User: The target is a DUF3467 domain-containing protein: MKVIFKPEGGFGFFPGLNKPLELSCDNLPEPEAHHLQELLNDACFFDLPSQSPESSRGADQKHYTIQVEDNGQAHSVAFSDTDANAALQNLVSYLSKKQQESRSGL

The starting antibody Fv, numbered sequentially along each chain, is: VH: EVQLVQSGAEVKKPGSSVKVSCKASGYTFTSYEIHWVRQAPGQGLEWIGEINPSTGSTKYNQKFKDRATLTVDKSTSTAYMELSSLRSEDTAVYYCARLDSYESIWAFDVWGQGTLVTVSS VL: DIQMTQSPSSVSASVGDRVTITCKASQSIRNRLAWYQQKPGKSPKLLIYKANTLQSGVPSRFSDSGSGTDFTLTISSLQPEDFATYFCQQLYSWPYTFGGGTKVEIK

In silico complex, binder last:
């Protein structure tokens, strides 16, 4: 399973500082990969619509795109932080922490 | 205040079962995994398993897989660990602990007070 | 299973002493290491997570160095409340395993 996480917007942009996170579950410790699967299951990720109708709320809002590729199936969901339900917010929080770890070389 | 409060000490005979409760308060119970760890008298710590209270998903240390059962009751914010076919070497203090995976911690940040289980013939 | 080898098993020290405790993993655990303090009759208390980050409220005399397989907990100036048993734990792979513990005693 491969996850691509693209946070955008909010503050002024810094292209080199806003690189997408690319996670392969093969590169995660097994318990952390399991946790990510549980977060996706809680969000019912593959049942979510590909785009939120409210994602056009202006440049000062933070936006997210999450793409998941699993066993030849792929799904992508784009949404704003104000449109995310609790399960989706938990998923974003986890991926944001992983992105911070990736930038620090951990 | 985040707390995990466990049930009281128990004395059991070999071959019986014990069920230890762990009541959570001060946080959203379903957002954090509950883990179980035991410590025999004068010994180190041994991980038994984990449960995700949101999904009910469990993972067990293979040593305990056939005898340990982890469950939750979401309505009371309580986790349970049941250990069957008790032997004298199961005499230990049993702890529940919360795993914090959302704050980039990935460690057991809150522990219950422990429950002494004594197995004697 | 990943074995965590902790040494020494005990140390006798005086207030003000520098105490060093080592923990070695049987394979790389990256930074997925935690340190706990346990006083007699009490549950473990988290001191350090991610191999180098102090838990909130933990005094700065506690520190960790290392990554991969070799980790060191240091108490820079031992205080009376620091006499306890210390455990490392790996959270890299199932089953999560602990070191055997180091008892820090008054000399």
């Amino acid at each position: 399973m491969k996850v691509i996480f693209k946070p955008e917007g909010g503050f002024g942009f810094f292209p080199g500082l806003n690189k997408p996170l690319e996670l392969s579950c093969d590169n995660l410790p097994e318990p952390e990969a399991h946790h990510l699967q549980e977060l996706l299951n809680d969000a019912c990720f593959f049942d979510l619509p590909s785009q939120s109708p409210e994602s056009s709320r202006g440049a000062d809002q933070k936006h997210y795109t999450i793409q998941v590729e699993d066993n030849g199936q792929a799904h992508s969901v784009a949404f704003s932080d104000t449109d995310a339900n609790a399960a989706l917010q938990n998923l974003v929080s986890y991926l944001s922490k992983k992105q911070q770890e990736s930038r620090s070389g951990l | 205040e985040v707390q995990l409060v466990q049930s009281g000490a128990e004395v059991k005979k070999p071959g019986s079962s014990v069920k230890v409760s762990c009541k959570a308060s001060g946080y959203t119970f379903t957002s954090y995994e509950i883990h179980w760890v035991r410590q025999a008298p004068g010994q180190g710590l041994e991980w038994i398993g984990e449960i995700n209270p949101s999904t009910g998903s469990t993972k067990y240390n293979q040593k305990f897989k056939d005898r340990a059962t982890l469950t939750v009751d979401k309505s009371t914010s309580t986790a349970y660990m049941e250990l069957s076919s008790l032997r004298s070497e199961d005499t230990a203090v049993y702890y529940c602990a919360r795993l914090d995976s959302y704050e980039s911690i990935w460690a057991f940040d809150v522990w219950g007070q422990g429950t002494l289980v004594t197995v004697s013939s | 299973d990943i074995q965590m080898t902790q040494s020494p098993s005990s140390v006798s020290a005086s207030v003000g002493d520098r105490v060093t405790i080592t923990c070695k993993a049987s394979q790389s655990i990256r930074n997925r290491l935690a340190w706990y303090q346990q006083k007699p009759g009490k549950s473990p208390k988290l001191l350090i997570y991610k191999a180098n980050t102090l838990q909130s409220g933990v005094p700065s005399r506690f520190s960790d160095s290392g990554s991969g397989t070799d980790f060191t907990l240091t108490i820079s100036s031992l205080q009376p409340e620091d006499f306890a048993t210390y455990f490392c734990q790996q959270l890299y792979s199932w089953p999560y395993t602990f070191g055997g513990g180091t008892k820090v005693e008054i000399k």

Expert: All structures and binding outcomes here are computed rather than measured.

User: The first step is light Y92N. Light Y92 rests against target P29. Would you tag the variant better, worse or a tie?

Expert: Better, as predicted, so it becomes the running best. Light N92 still touches target P29, and light R30 and R32 join it there, though they lose their respective bonds to target N27 and E101. The smaller side chain may let the neighboring loop settle closer.

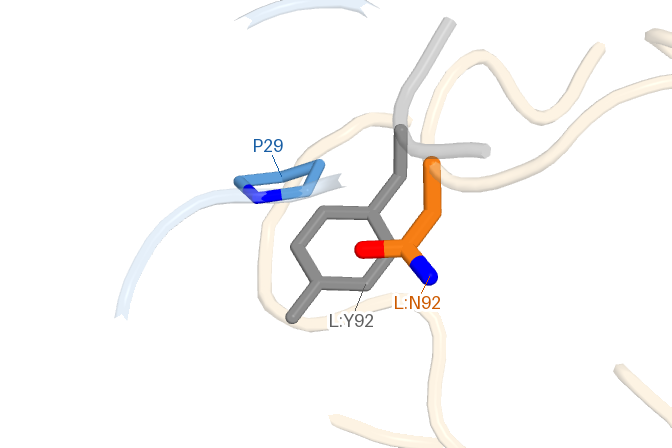
Light Y92N beside target P29, with the old side chain gray, the new one orange and target residues blue. Each close-up shows one of several predicted models, with close polar atoms joined by dashes; the text follows the consensus of the predictions, so the two can differ.

User: Heavy S101 touches and hydrogen-bonds to target H35, and heavy S104 hydrogen-bonds to target E101. Does heavy S101T + S104Y reduce affinity?

Expert: No, predicted affinity increases, and both edits carry forward. Heavy T101 touches target H35 without the hydrogen bond. Heavy Y104 hydrogen-bonds to target E32 and lies against E32, Y94, K97, K98 and E101. The ring plausibly covers helical surface beyond serine's reach, though either edit could contribute.

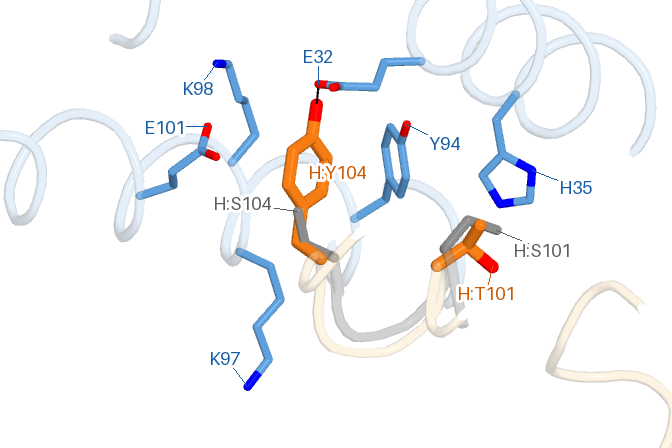
Heavy S101T + S104Y with target E32, H35, Y94, K97, K98 and E101.

User: Next is heavy W106Q + light R30T. Heavy W106 contacts target P31, E32, H35 and Y94. Light R30 now touches target L28 and P29 and bonds to the N27 backbone. Do you estimate that this strengthens, weakens or preserves binding?

Expert: Weakens, by this estimate. Heavy Q106 makes only a hydrogen bond to target E32, and light T30 has no stable contact. Lost packing at either site could explain the decline.

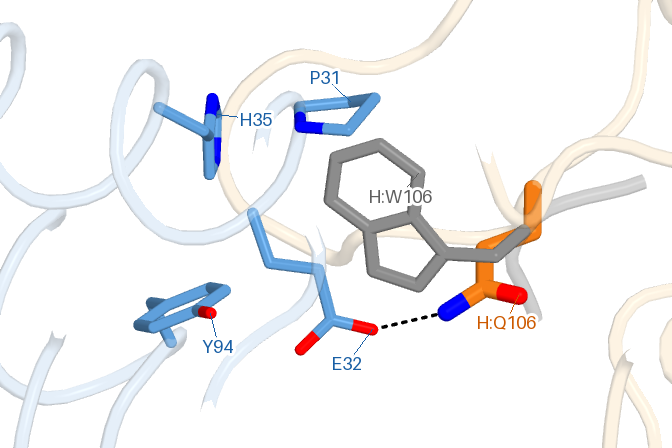
Heavy W106Q with target P31, E32, H35 and Y94.

User: Light R32 forms salt bridges with target E32 and E101, touches P29 and sits near K98. Light L91 grazes target P29 and P31. Might light R32E + L91T make a weaker binder?

Expert: Yes, a far weaker one in the prediction, with no reliable pose. Reversing the charge probably turns attraction to two target glutamates into repulsion, although light L91T may share the blame.

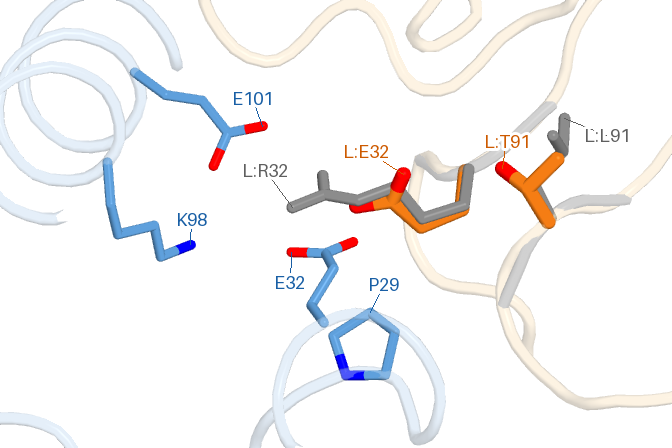
Light R32E + L91T laid onto the earlier pose, with target P29, E32, K98 and E101.

User: Heavy Y102 only brushes target K97, and light S93 brushes target E30 and P31. Assess whether heavy Y102W + light S93G gains or loses affinity.

Expert: It is expected to lose affinity. Heavy W102 just skims target N90, S93 and K97, and light G93 skims target P31. These marginal contacts do not explain the loss.

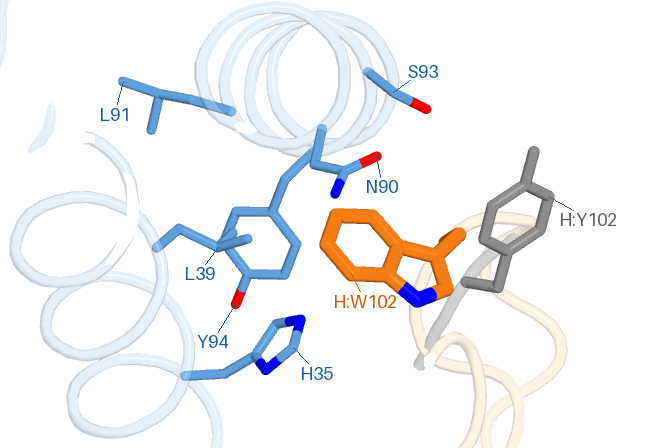
Heavy Y102W with target H35, L39, N90, L91, S93 and Y94.

User: Heavy T101 leans on target H35, while heavy W106 spans target P31, E32, H35 and Y94. Is the interaction likely to be reinforced by heavy T101S + W106H?

Expert: No, it is predicted to be undermined. Heavy S101 still meets target H35, but heavy H106 retains only target E32. A new hydrogen bond from heavy S57 to target H34 and a salt bridge from light R30 to target E32 apparently cannot compensate for the two smaller side chains.

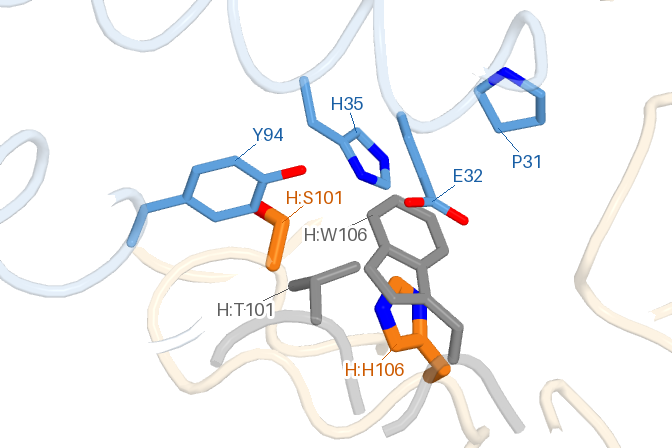
Heavy T101S + W106H with target P31, E32, H35 and Y94.

User: Heavy W106 has those same four partners, and light N92 touches target P29 and shares a backbone hydrogen bond with target E30. Tag heavy W106Y + light N92Y as better, worse or a tie.

Expert: Far worse, by prediction, and the pose shifts. Heavy Y106 scarcely reaches target Y94, and light Y92 holds no lasting contact. Undoing the first step probably accounts for some of this, and tyrosine may also be a poor substitute for the broader tryptophan ring.

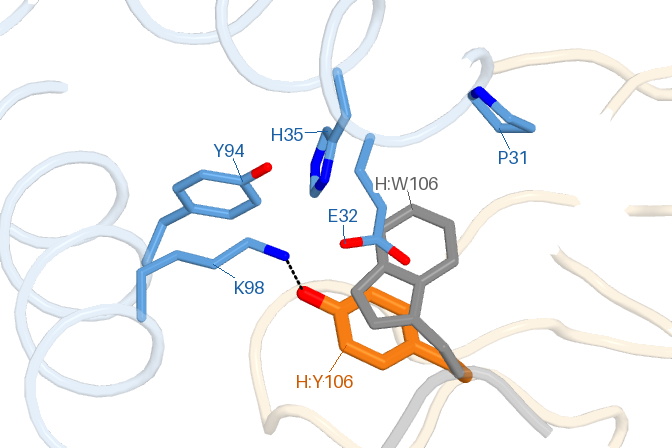
Heavy W106Y with target P31, E32, H35, Y94 and K98.

User: Heavy Y104 bonds to target E32 and covers Y94, K97, K98 and E101, while light R30 contacts target N27, L28 and P29. Does heavy Y104L + light R30K reduce affinity?

Expert: No, modelled affinity seems steady, and the running best stays. Heavy L104 keeps target Y94, K97 and K98, and light K30 keeps target P29. This suggests that nonpolar contact with the target's tyrosine and lysine stems matters more than the lost hydrogen bonds.

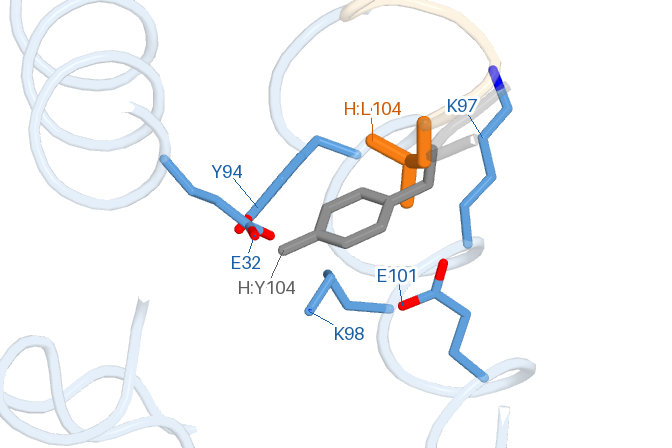
Heavy Y104L with target E32, Y94, K97, K98 and E101.

User: Heavy W106M alone replaces the ring lying against target P31, E32, H35 and Y94. What is your best estimate: does it strengthen, weaken or preserve binding?

Expert: It weakens predicted binding. Heavy M106 holds only target E32. Since methionine is also hydrophobic, the likely requirement is tryptophan's broad, rigid shape, which reaches several residues at once.

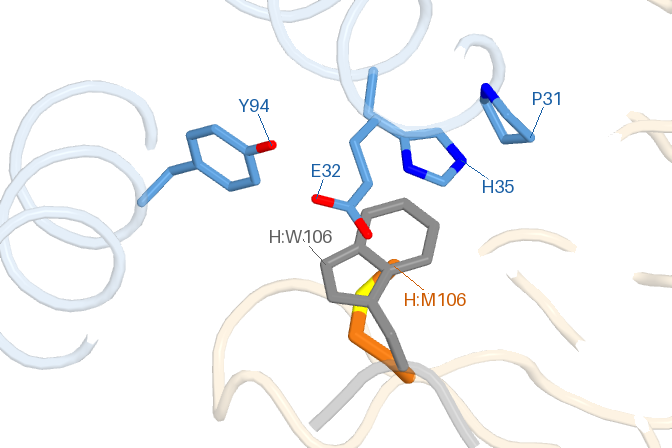
Heavy W106M with target P31, E32, H35 and Y94.

User: Heavy W106Y + light W94L changes that ring along with the one resting on target E30, P31 and H34. I wonder whether this makes a weaker binder.

Expert: Yes, much weaker as computed, and the pose is too uncertain to assign contacts. Both tryptophans touch target P31, so shrinking them together may remove the grip around the start of that helix.

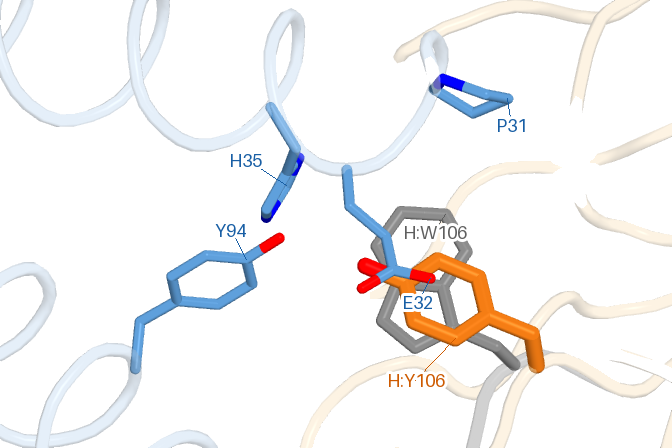
Heavy W106Y laid onto the earlier pose, with target P31, E32, H35 and Y94.

User: Heavy E33 sits near the like-charged target E38, and heavy Y104 lies among target E32, Y94, K97, K98 and E101. Is heavy E33K + Y104R likely to gain or lose affinity?

Expert: A large loss is predicted, with no dependable pose. Lysine might seem suited to target E38, but any benefit is hidden here. Arginine may be repelled by target K97 and K98, though the two effects cannot be separated.

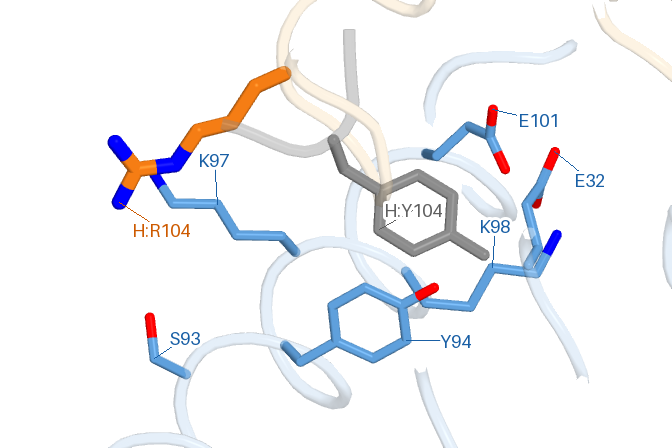
Heavy Y104R laid onto the earlier pose, with target E32, S93, Y94, K97, K98 and E101.

User: Heavy Y104N + light R30V replaces that same tyrosine and the arginine along target N27 to P29. Is this likely to reinforce the interaction?

Expert: No, it is expected to undermine it. Heavy N104 touches target K97 and bonds to E101 but gives up E32, Y94 and K98. Light V30 finds no consistent partner. Both replacements are probably too short to cover the same surface.

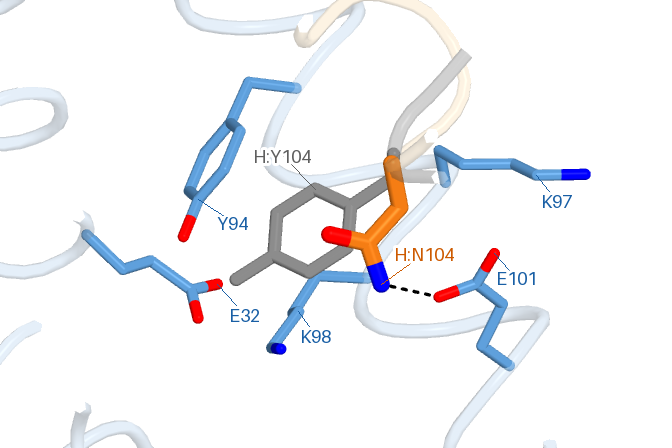
Heavy Y104N with target E32, Y94, K97, K98 and E101.

User: Heavy S54 has no persistent contact with the target. How would you tag heavy S54P: better, worse or a tie?

Expert: Better in the prediction, making it the running best. Heavy P54 presses against target D42. Elsewhere, heavy S31 and the heavy T30 backbone gain hydrogen bonds to target N90, and heavy E33 meets target H35. Proline may stiffen its loop in a shape that seats the heavy chain more closely.

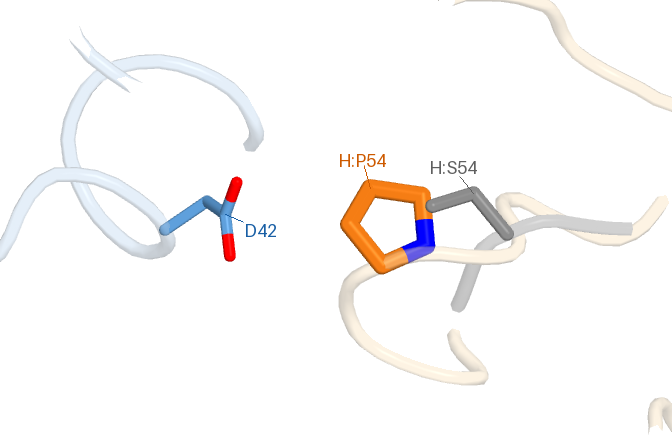
Heavy S54P with target D42.

User: Heavy T30 has that backbone bond to target N90, and heavy Y104 contacts target E32, Y94, K97 and K98. Does heavy T30N + Y104D reduce affinity?

Expert: Yes, computed affinity falls sharply. Heavy N30 loses the bond. Heavy D104 touches target K97 and forms a salt bridge with K98, but sits near the negative E101. A small charged group probably suits this mixed-charge patch poorly, although both edits may contribute.

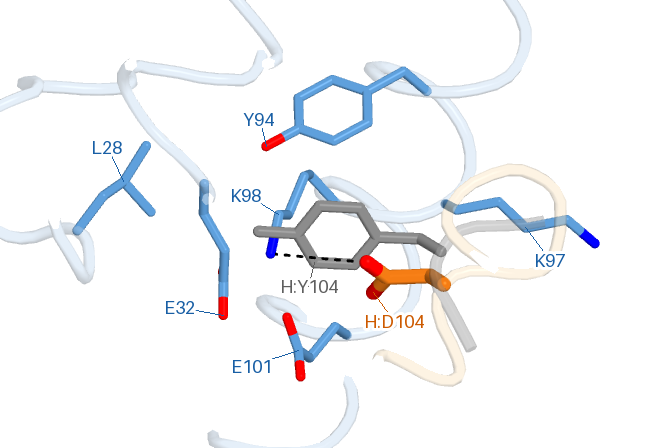
Heavy Y104D with target L28, E32, Y94, K97, K98 and E101.

User: Heavy N52 hydrogen-bonds to target E38. Would you estimate that heavy N52R strengthens, weakens or preserves binding?

Expert: Weakens, by this estimate. Heavy R52 forms salt bridges with target E38 and D42, but heavy P54 loses target D42 and heavy T55 loses target E38. The long arginine seems to displace its neighbors, costing more than its charge gains.

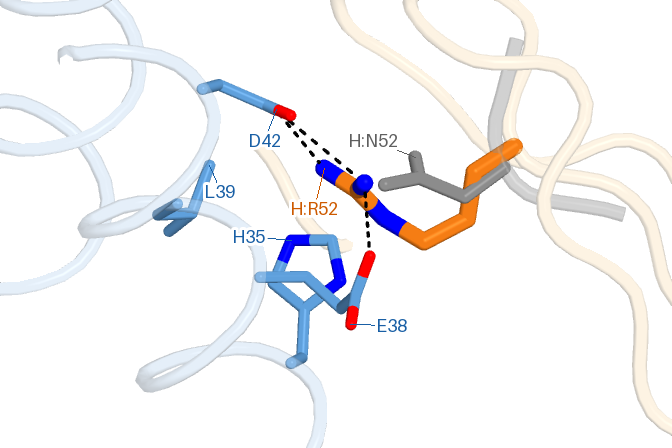
Heavy N52R with target H35, E38, L39 and D42.

User: Heavy T101 now hydrogen-bonds to target H35 and nestles against H35 and Y94. Could you tell me whether heavy T101S makes a weaker binder?

Expert: Yes, it is predicted to be far weaker. Heavy S101 keeps its target H35 contacts but loses Y94, and the bond from heavy T30 to target N90 disappears. Threonine's extra methyl group probably fills a small space and steadies the fit.

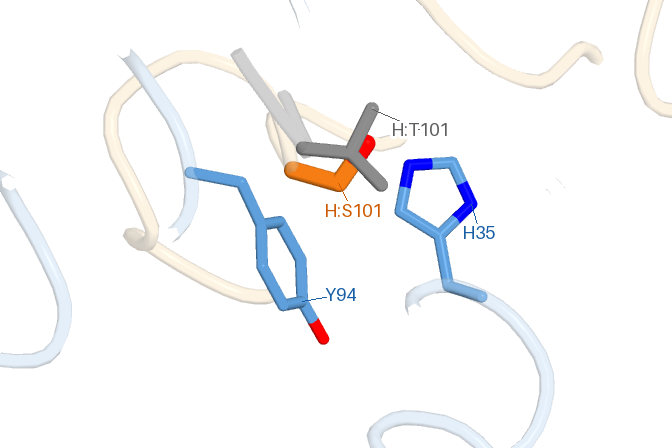
Heavy T101S with target H35 and Y94.

User: Which design ranks best overall?

Expert: The one carrying light Y92N and heavy S54P + S101T + S104Y, which has a confidently modelled interface and is predicted to bind far better than the start: VH: EVQLVQSGAEVKKPGSSVKVSCKASGYTFTSYEIHWVRQAPGQGLEWIGEINPPTGSTKYNQKFKDRATLTVDKSTSTAYMELSSLRSEDTAVYYCARLDTYEYIWAFDVWGQGTLVTVSS VL: DIQMTQSPSSVSASVGDRVTITCKASQSIRNRLAWYQQKPGKSPKLLIYKANTLQSGVPSRFSDSGSGTDFTLTISSLQPEDFATYFCQQLNSWPYTFGGGTKVEIK

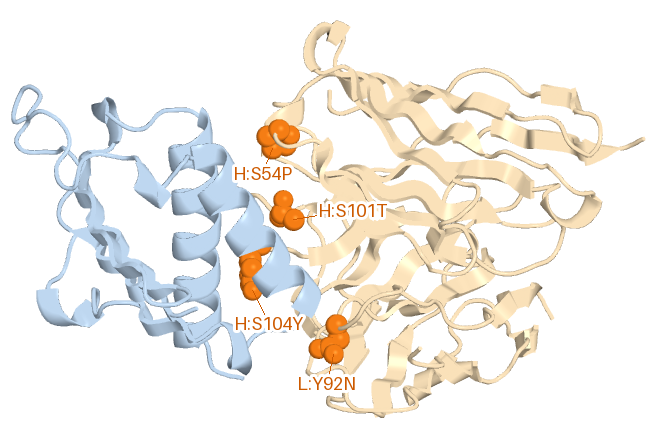
The final complex, with the target pale blue, the binder pale orange and side chains that differ from the start as orange spheres.

User: What does this target want from a binder?

Expert: The predictions favor close packing around target P31, E32, H35 and Y94. That means tryptophan at heavy 106, threonine at heavy 101 and a bulky uncharged residue at heavy 104, where tyrosine serves and leucine appears tolerated. Beside target E38 and D42, they favor the compact group of heavy N52, P54 and T55.

On the light chain, W94 and Y96 supply rings against target P31, and asparagine is preferred to tyrosine at 92. Light R32 pairs with target E32 and E101, and light K50 also meets E101.

Single edits argue against methionine at heavy 106, serine at heavy 101 and arginine at heavy 52. Paired edits suggest, less firmly, avoiding charge at heavy 104, an acid at light 32, and shorter residues at light 30 or 94. In these models, a new salt bridge does not make up for lost packing.